# Reading a minibinder's interface with a flavin reductase

The surface this binder covers on its target, a flavin reductase from Actinomycetota, is mostly helical. Aliphatic and aromatic side chains make up much of it, with polar groups and some positive charge among them. The binder is a helical minibinder of 79 residues.

Target sequence: MIEHGPVLPVWLCAGCAAPWPCATRRHELLQEYVASPIALALYMGSYYVSASQDMSWAPAGTLHRRFLGWLR

Starting binder: HKTIAEKFLDFFEDLAVEMDRAESEEGKRQLNDLLLKFVRNIKAVVRGHHHGHHHHDERLKRVIEDAQRDLRRIVEKFA

The predicted pose of the binder on its target:
């Protein structure tokens, strides 16, 4: 069984090595949080904050699109 | 009219734009502090006691509105 969680601090997916959140994880999360979009936004917002600290060199807009942009 | 989730996501988007636009180190620091404060405040509302769902919505809305106001204040200060 392979989990699609992030490998910190590089933020690659443990299951597929794509940048986290990978396509599989995004799908899982959308299904899990179908009834509560705000809970999903909070979940991803917390990871966005952690990622911004680990990847301080990345533009904030790039990280926003990666962690939060797919939630719309 | 926008849902609370849409308002939440709008704040993150607006903040990210301003973080990339900021030129002063103090402005960048204050924007980062606002991000950390916002996430902490939202988490506190969600983990708050056995309030009804209606109370969560109003408190979330206030936190988001306050954060948007704070963002505007920081941008105006360092524009």
């Amino acid at each position: 069984m392979i989990e699609h969680g992030p490998v910190l601090p590089v933020w690659l997916c443990a299951g597929c090595a794509a940048p986290w959140p990978c396509a599989t994880r995004r799908h899982e999360l959308l299904q899990e949080y179908v009834a509560s979009p705000i809970a999903l936004a909070l979940y991803m917002g917390s990871y966005y904050v952690s990622a911004s600290q680990d990847m301080s060199w990345a533009p904030a807009g790039t990280l926003h699109r990666r962690f939060l942009g797919w939630l719309r | 009219h926008k849902t609370i989730a849409e308002k939440f996501l709008d704040f993150f988007e607006d903040l990210a734009v301003e973080m990339d636009r900021a030129e002063s180190e103090e402005g960048k620091r204050q924007l980062n502090d606002l991000l950390l404060k916002f996430v902490r405040n939202i988490k506190a509302v969600v983990r708050g006691h056995h309030h009804g769902h209606h109370h969560h919505d109003e408190r979330l809305k206030r936190v988001i509105e306050d954060a948007q106001r704070d963002l505007r204040r920081i941008v105006e200060k360092f524009a």

Every structure and outcome here is a computational prediction, and none comes from an assay. Each variant is built on the current lead, meaning the best design so far, and compared with it. The starting binder is the first lead.

## The first two binder helices along the target surface

Ala5Gly + Asp10Ser changes two residues in the binder's first helix. Ala5 rests against the target's Pro37 and Ile38, while Asp10 forms a salt bridge with the target's Arg72. Between the current lead and this variant, the better predicted binder is the lead, by a wide margin. The variant has no reliable bound pose. Glycine may loosen the helix and serine gives up the charge, but the two effects can't be separated.

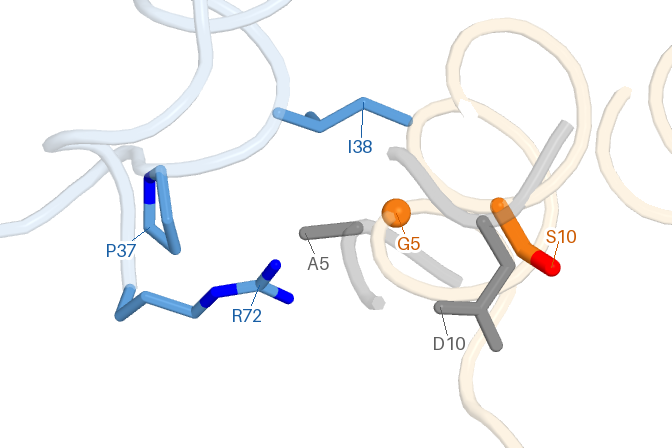
Ala5Gly + Asp10Ser, with old side chains in gray, new ones in orange and the target's Pro37, Ile38 and Arg72 in blue. Here and below, any dashes link polar atoms that lie close in one sampled model; the text counts only contacts that most of the models share.

Next is Leu9Gln. The binder's Leu9 nestles among the target's Ala41, Leu68, Leu71 and Arg72, and its backbone hydrogen bonds to that arginine. Predicted binding is greatly diminished by the mutation, and no convincing complex emerges. A polar amide is probably a poor substitute for leucine in such greasy surroundings.

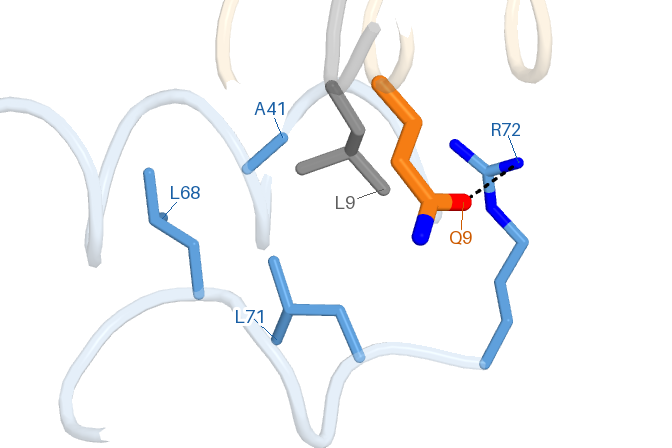
Leu9Gln among the target's Ala41, Leu68, Leu71 and Arg72.

Ile42Val shortens a residue in the binder's second helix that leans on the target's Leu42. Here's the takeaway: predicted binding holds about steady, so the lead stays. Valine still reaches the same leucine, which suggests that isoleucine's extra carbon contributes little.

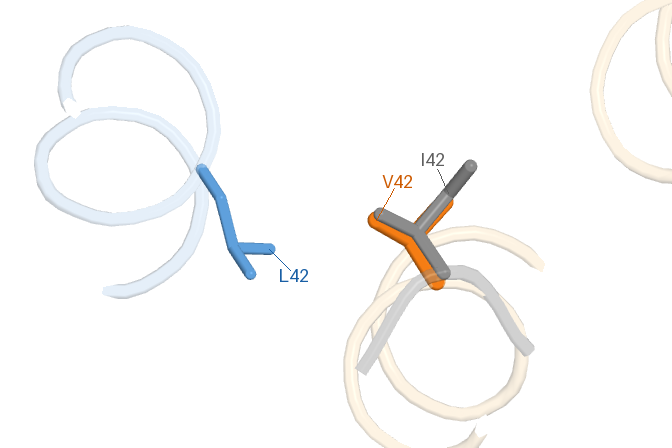
The binder's Ile42Val beside the target's Leu42.

Glu13Thr returns to the first helix, where the binder's Glu13 lies against the target's His64, makes a backbone hydrogen bond to it and forms a salt bridge with the target's Arg72. I'd call this a heavy loser for predicted binding. The variant can't be placed with confidence. Threonine is short and uncharged, so it presumably can't maintain the pairing with arginine.

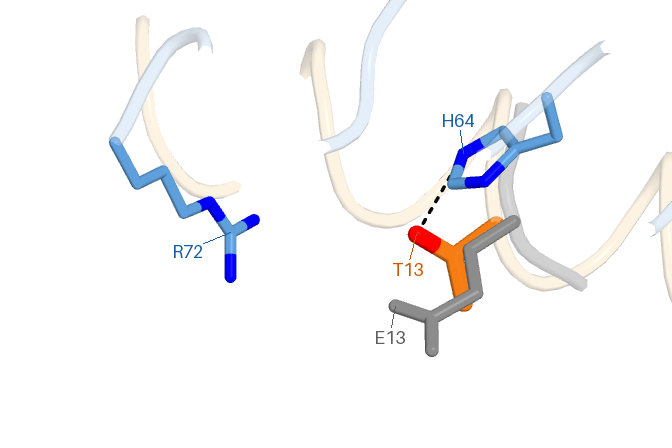
Glu13Thr with the target's His64 and Arg72.

Leu35Ile rearranges a side chain in the binder's second helix that touches the target's Tyr48 and Val49. This variant loses a great deal of predicted affinity and has no dependable pose. The two residues are alike in size and hydrophobicity, so shape may matter in this lead, although there are no new contacts to confirm that.

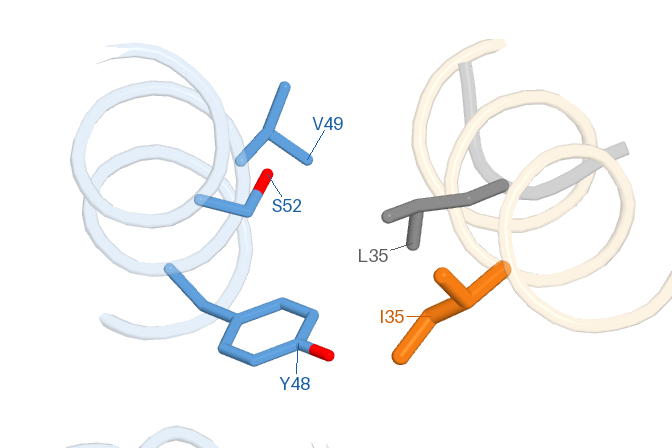
Leu35Ile near the target's Tyr48, Val49 and Ser52.

Glu13Tyr puts an aromatic ring in place of the binder glutamate that engages the target's His64 and Arg72. Binding after this mutation is predicted to be much weaker, with no trustworthy pose. A ring could in principle stack against either partner, but that apparently doesn't make up for the carboxylate.

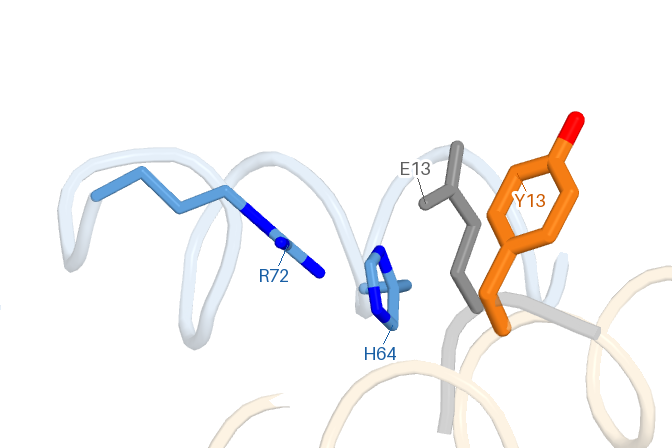
Glu13Tyr beside the target's His64 and Arg72.

Lys43Val replaces a lysine in the binder's second helix that contacts the target's Leu42 and hydrogen bonds to its Ser46. Of the two designs, the current lead is the better predicted binder. Valine makes no lasting contact with the target, and the binder's Phe12 also loses touch with the target's Gly45. The short side chain probably can't span the gap.

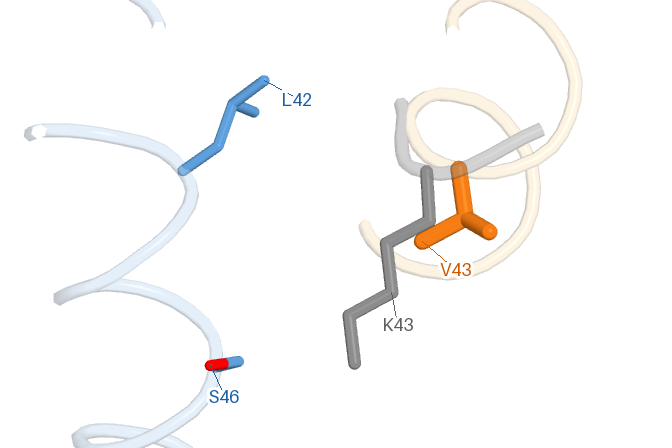
Lys43Val with the target's Leu42 and Ser46.

Ala5Tyr + Ala16Lys enlarges two small residues in the binder's first helix. Ala5 faces the target's Pro37 and Ile38, and Ala16 faces the target's Ala60 and His64. Modelled binding is sharply diminished by the pair, and the binder's placement becomes uncertain. Crowding is a reasonable guess, but either mutation could be responsible.

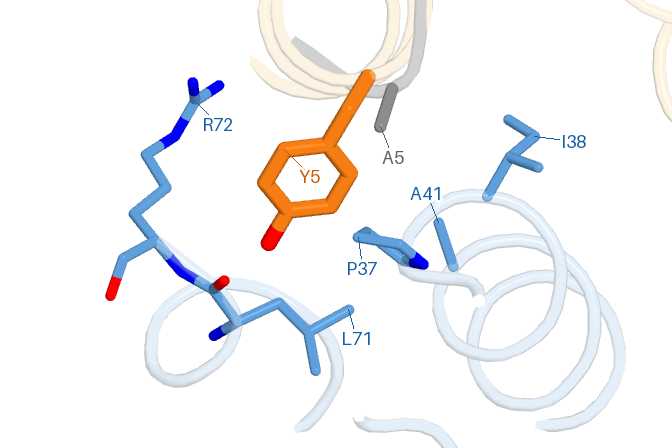
Ala5Tyr, laid onto the earlier design's pose, with the target's Pro37, Ile38, Ala41, Leu71 and Arg72.

## The third binder helix, behind the contact face

Gln68Met sits in the binder's third helix, where the glutamine has no consistent contact with the target. The takeaway is that predicted binding improves, and this variant becomes the current lead. Methionine doesn't engage the target either. Meanwhile, the binder's Lys43 loses its contacts with the target's Leu42 and Ser46, and the binder's Val46 parts from that same leucine. These contacts don't explain the gain, though better packing within the binder is one possibility.

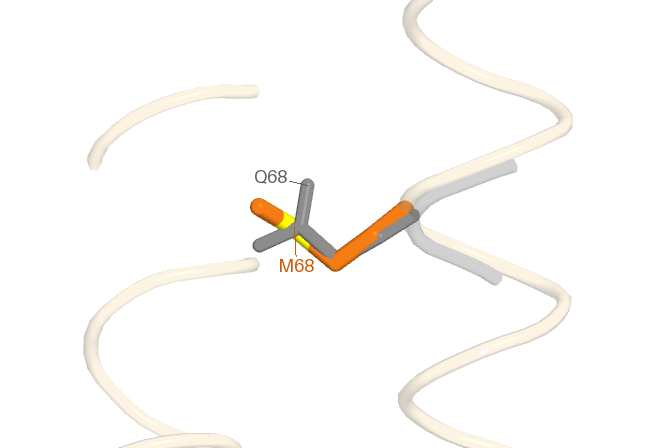
The binder's Gln68Met, with no target residue close enough to be drawn.

## Charged and hydrophobic patches on the contact face

With Met68 carried forward, Glu13Asp shortens the binder side chain that touches the target's His64 and pairs with its Arg72. I'd call it a loser for predicted binding, and by a lot. No credible pose results. Since aspartate keeps the charge, the position seems to need glutamate's reach as well, or perhaps its greater preference for a helix.

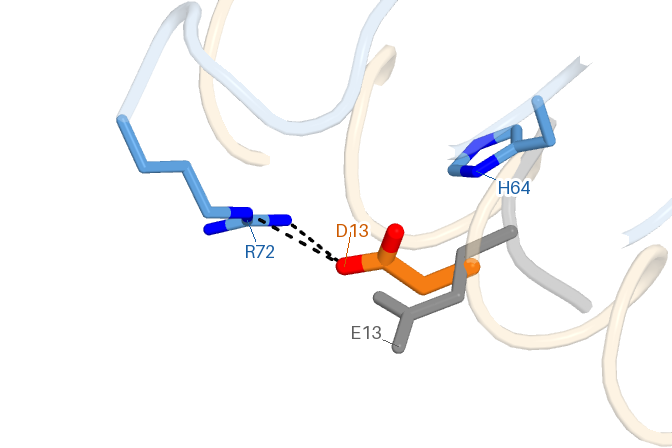
Glu13Asp next to the target's His64 and Arg72.

Ala5Val + Leu35Lys alters the binder's Ala5, against the target's Pro37 and Ile38, and the binder's Leu35, against the target's Tyr48 and Val49. The variant roughly keeps its predicted affinity and isn't carried forward. Val5 retains alanine's partners, while Lys35 stays on Val49 and trades Tyr48 for a hydrogen bond to the target's Ser52. Elsewhere, the binder's Lys43 and Val46 regain contact with the target, while the binder's Ile4, Leu9 and Val39 lose packing. Gains and losses may simply cancel.

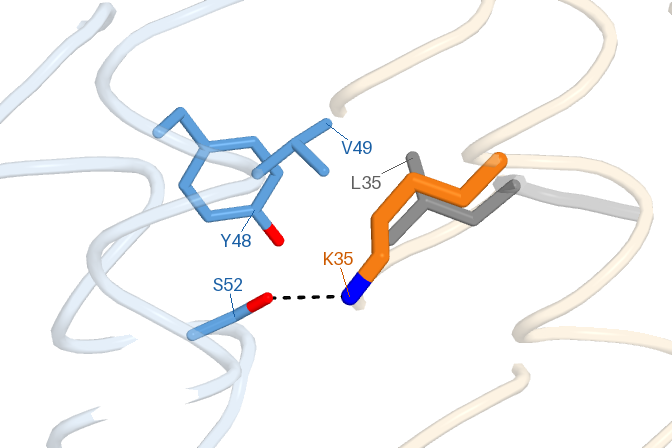
Leu35Lys with the target's Tyr48, Val49 and Ser52.

Glu6Trp + Glu13His replaces two binder glutamates. Glu6 only grazes the target's Arg72, whereas Glu13 forms a salt bridge with it and lies on the target's His64. Binding after these mutations is predicted to be far weaker, without a well-defined pose. The other substitutions at position 13 make histidine the likelier cause, but tryptophan's share isn't isolated.

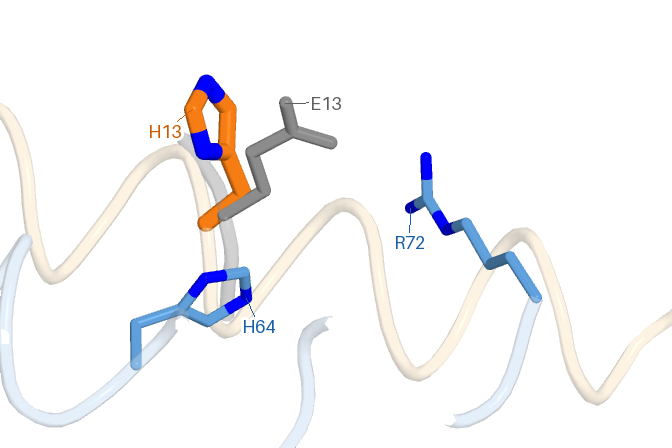
Glu13His near the target's His64 and Arg72.

Phe8Tyr adds a hydroxyl to a ring in the binder's first helix that sits on the target's Ile38, Ala41 and Leu42. Of the current lead and the variant, the better predicted binder is the variant, which takes over as lead. Tyrosine keeps those partners and also reaches the target's Gly45. Glycine leaves a shallow hollow on a helix surface, and the longer side chain probably covers it better. No new hydrogen bond appears.

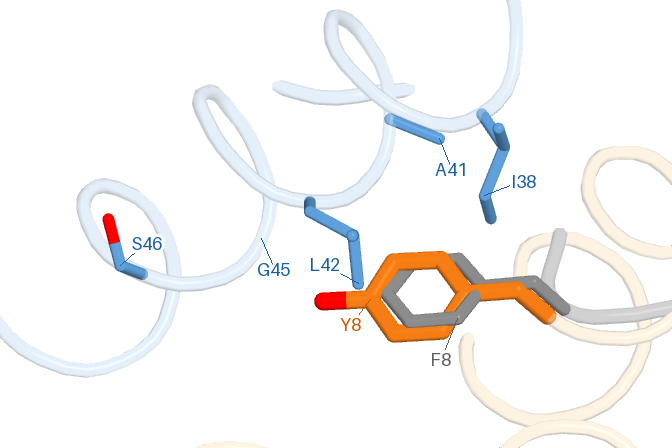
Phe8Tyr against the target's Ile38, Ala41, Leu42, Gly45 and Ser46.

## Around the target's Val49 and Ala60

Met19Gln + Val39Asp is built on the lead carrying Tyr8 and Met68. The binder's Met19, in the first helix, touches the target's Ala60, and the binder's Val39, in the second, touches the target's Val49. Computed binding is enhanced by the pair, and both mutations join the current lead.

Gln19 and Asp39 keep the same partners, and the additions come elsewhere. The binder's Phe12 now reaches the target's Val49, while the target's Gln53 gains a hydrogen bond with the binder's Asn32 and packing from the binder's Leu36. That suggests a subtle reseating of the helices, which can't be credited to either mutation alone.

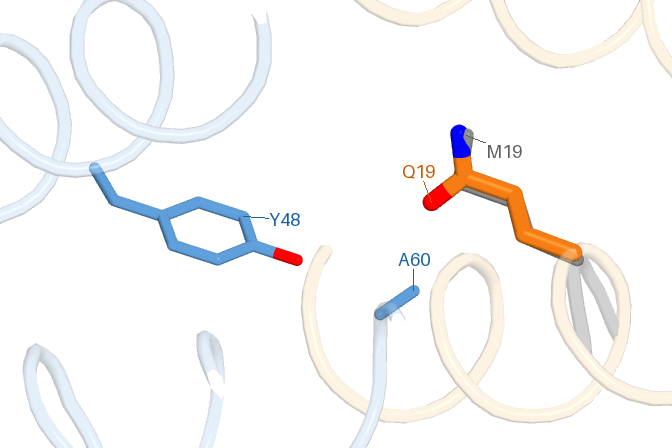
Met19Gln with the target's Tyr48 and Ala60.

Gln19Arg puts a positive charge where the binder's new glutamine meets the target's Ala60. The takeaway here: predicted binding stays about level, and the lead keeps Gln19. Arginine touches the same alanine, as methionine and glutamine do, so this contact probably depends little on the group at the side chain's tip.

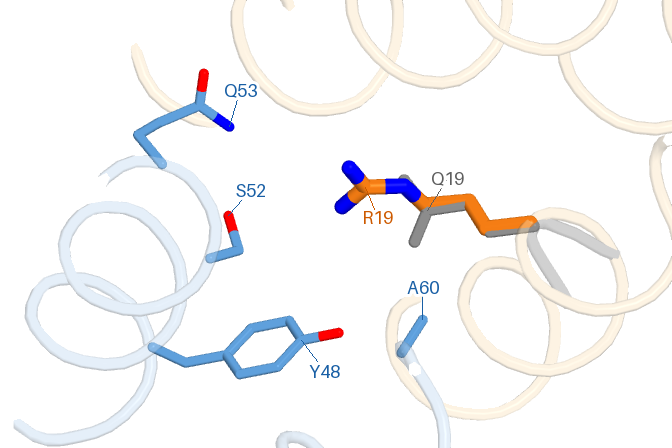
Gln19Arg near the target's Tyr48, Ser52, Gln53 and Ala60.

Phe12Met swaps a flexible chain for the binder ring that spans the target's Gly45, Tyr48, Val49 and Leu68. I'd call it neutral for predicted binding, and Phe12 stays. Methionine holds on to Tyr48 and Leu68 only. However, the binder's Glu13 regains its backbone hydrogen bond to the target's His64, and the binder's Ile42 and Leu60 settle against the target's Leu42, which may compensate.

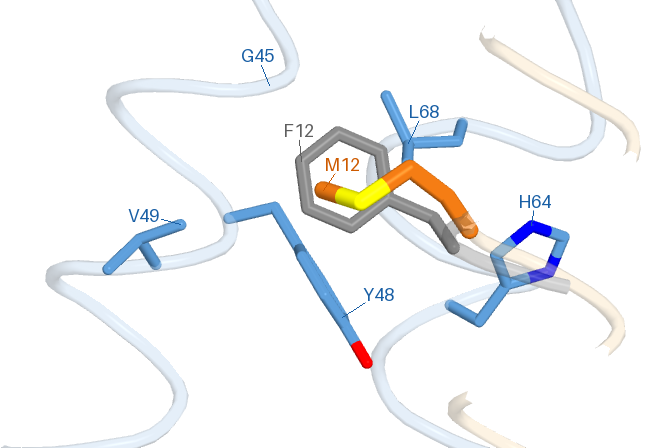
Phe12Met among the target's Gly45, Tyr48, Val49, His64 and Leu68.

Leu35Val trims the binder's Leu35, which in this lead rests only on the target's Val49. The variant keeps about the same predicted affinity, leaving the lead unchanged. Valine merely brushes the target's Val49 and Gln53. Like isoleucine, it branches close to the backbone, so branching alone can't explain the Leu35Ile result. The position may matter less in this lead, where leucine no longer touches the target's Tyr48.

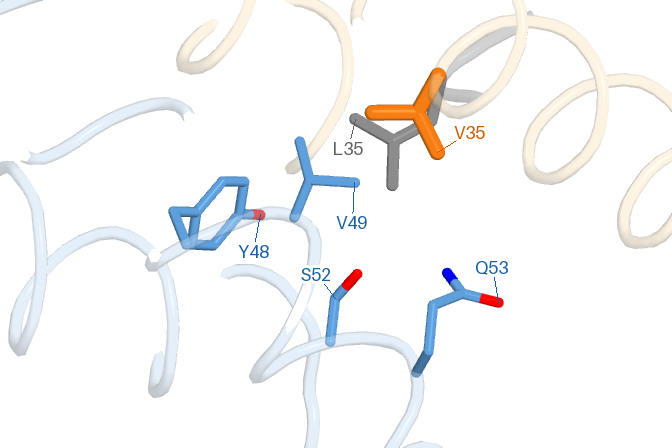
Leu35Val with the target's Tyr48, Val49, Ser52 and Gln53.

## The edges at the target's Ile38 and Gln53

Ile4Leu + Leu36Gly changes the binder's Ile4, on the target's Ile38, and the binder's Leu36, on the target's Gln53. Binding afterward is predicted to be much the same, and neither mutation is kept. Leu4 preserves its contact, while Gly36 makes none that persists. The hydrogen bonds from the binder's Asn32 and Lys43 to the target's Gln53 and Ser46 also disappear, which hints that they are dispensable here.

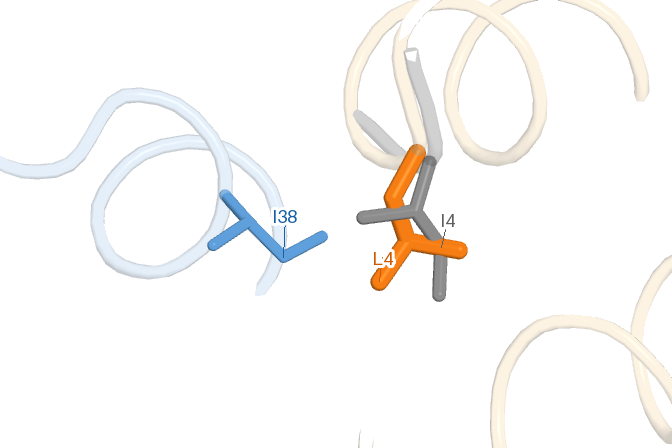
Ile4Leu beside the target's Ile38.

## The whole interface

The best design in the series carries Phe8Tyr + Met19Gln + Val39Asp + Gln68Met. It is predicted to bind far better than the starting binder, and its interface is modelled with confidence.

Final binder: HKTIAEKYLDFFEDLAVEQDRAESEEGKRQLNDLLLKFDRNIKAVVRGHHHGHHHHDERLKRVIEDAMRDLRRIVEKFA

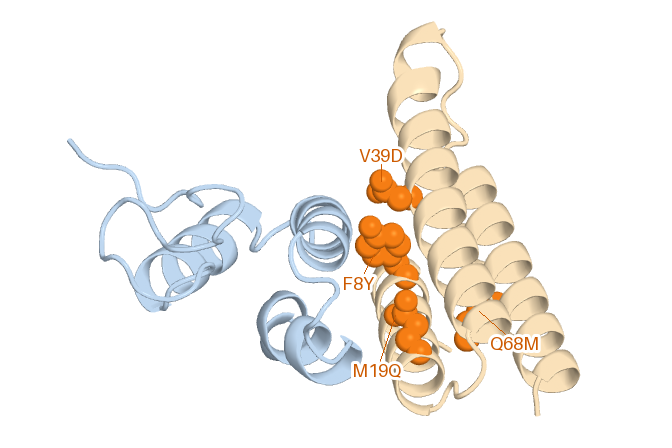
The final complex, with the target in pale blue, the binder in pale orange and side chains that differ from the start as orange spheres.

The predictions favor a binder whose first helix carries most of the interface. They prefer tyrosine at binder position 8, over the target's Ala41, Leu42 and Gly45, and leucine at 9, against the target's Ala41, Leu68 and Leu71. A large hydrophobic residue, phenylalanine or methionine, suits position 12. Position 13 calls for glutamate, which lies along the target's His64 and joins the binder's Asp10 in pairing with the target's Arg72. The binder's Asp20 hydrogen bonds to the backbone of the target's Ala60 and Gly61, although no variant tests it.

Beyond that core, the predictions favor Met68 in the binder's third helix, Gln19 and Asp39 as a pair, and lysine over valine at binder position 43. Binder positions 4, 36 and 42 look more forgiving, while tolerance at 35 seems to depend on the surrounding design.

The changes to avoid in the binder are a polar residue such as glutamine at 9 and any replacement of Glu13, even by aspartate. On the less certain evidence of paired mutations, the predictions also favor keeping Asp10, keeping position 16 small, and using alanine or valine at 5 rather than glycine or a bulky ring.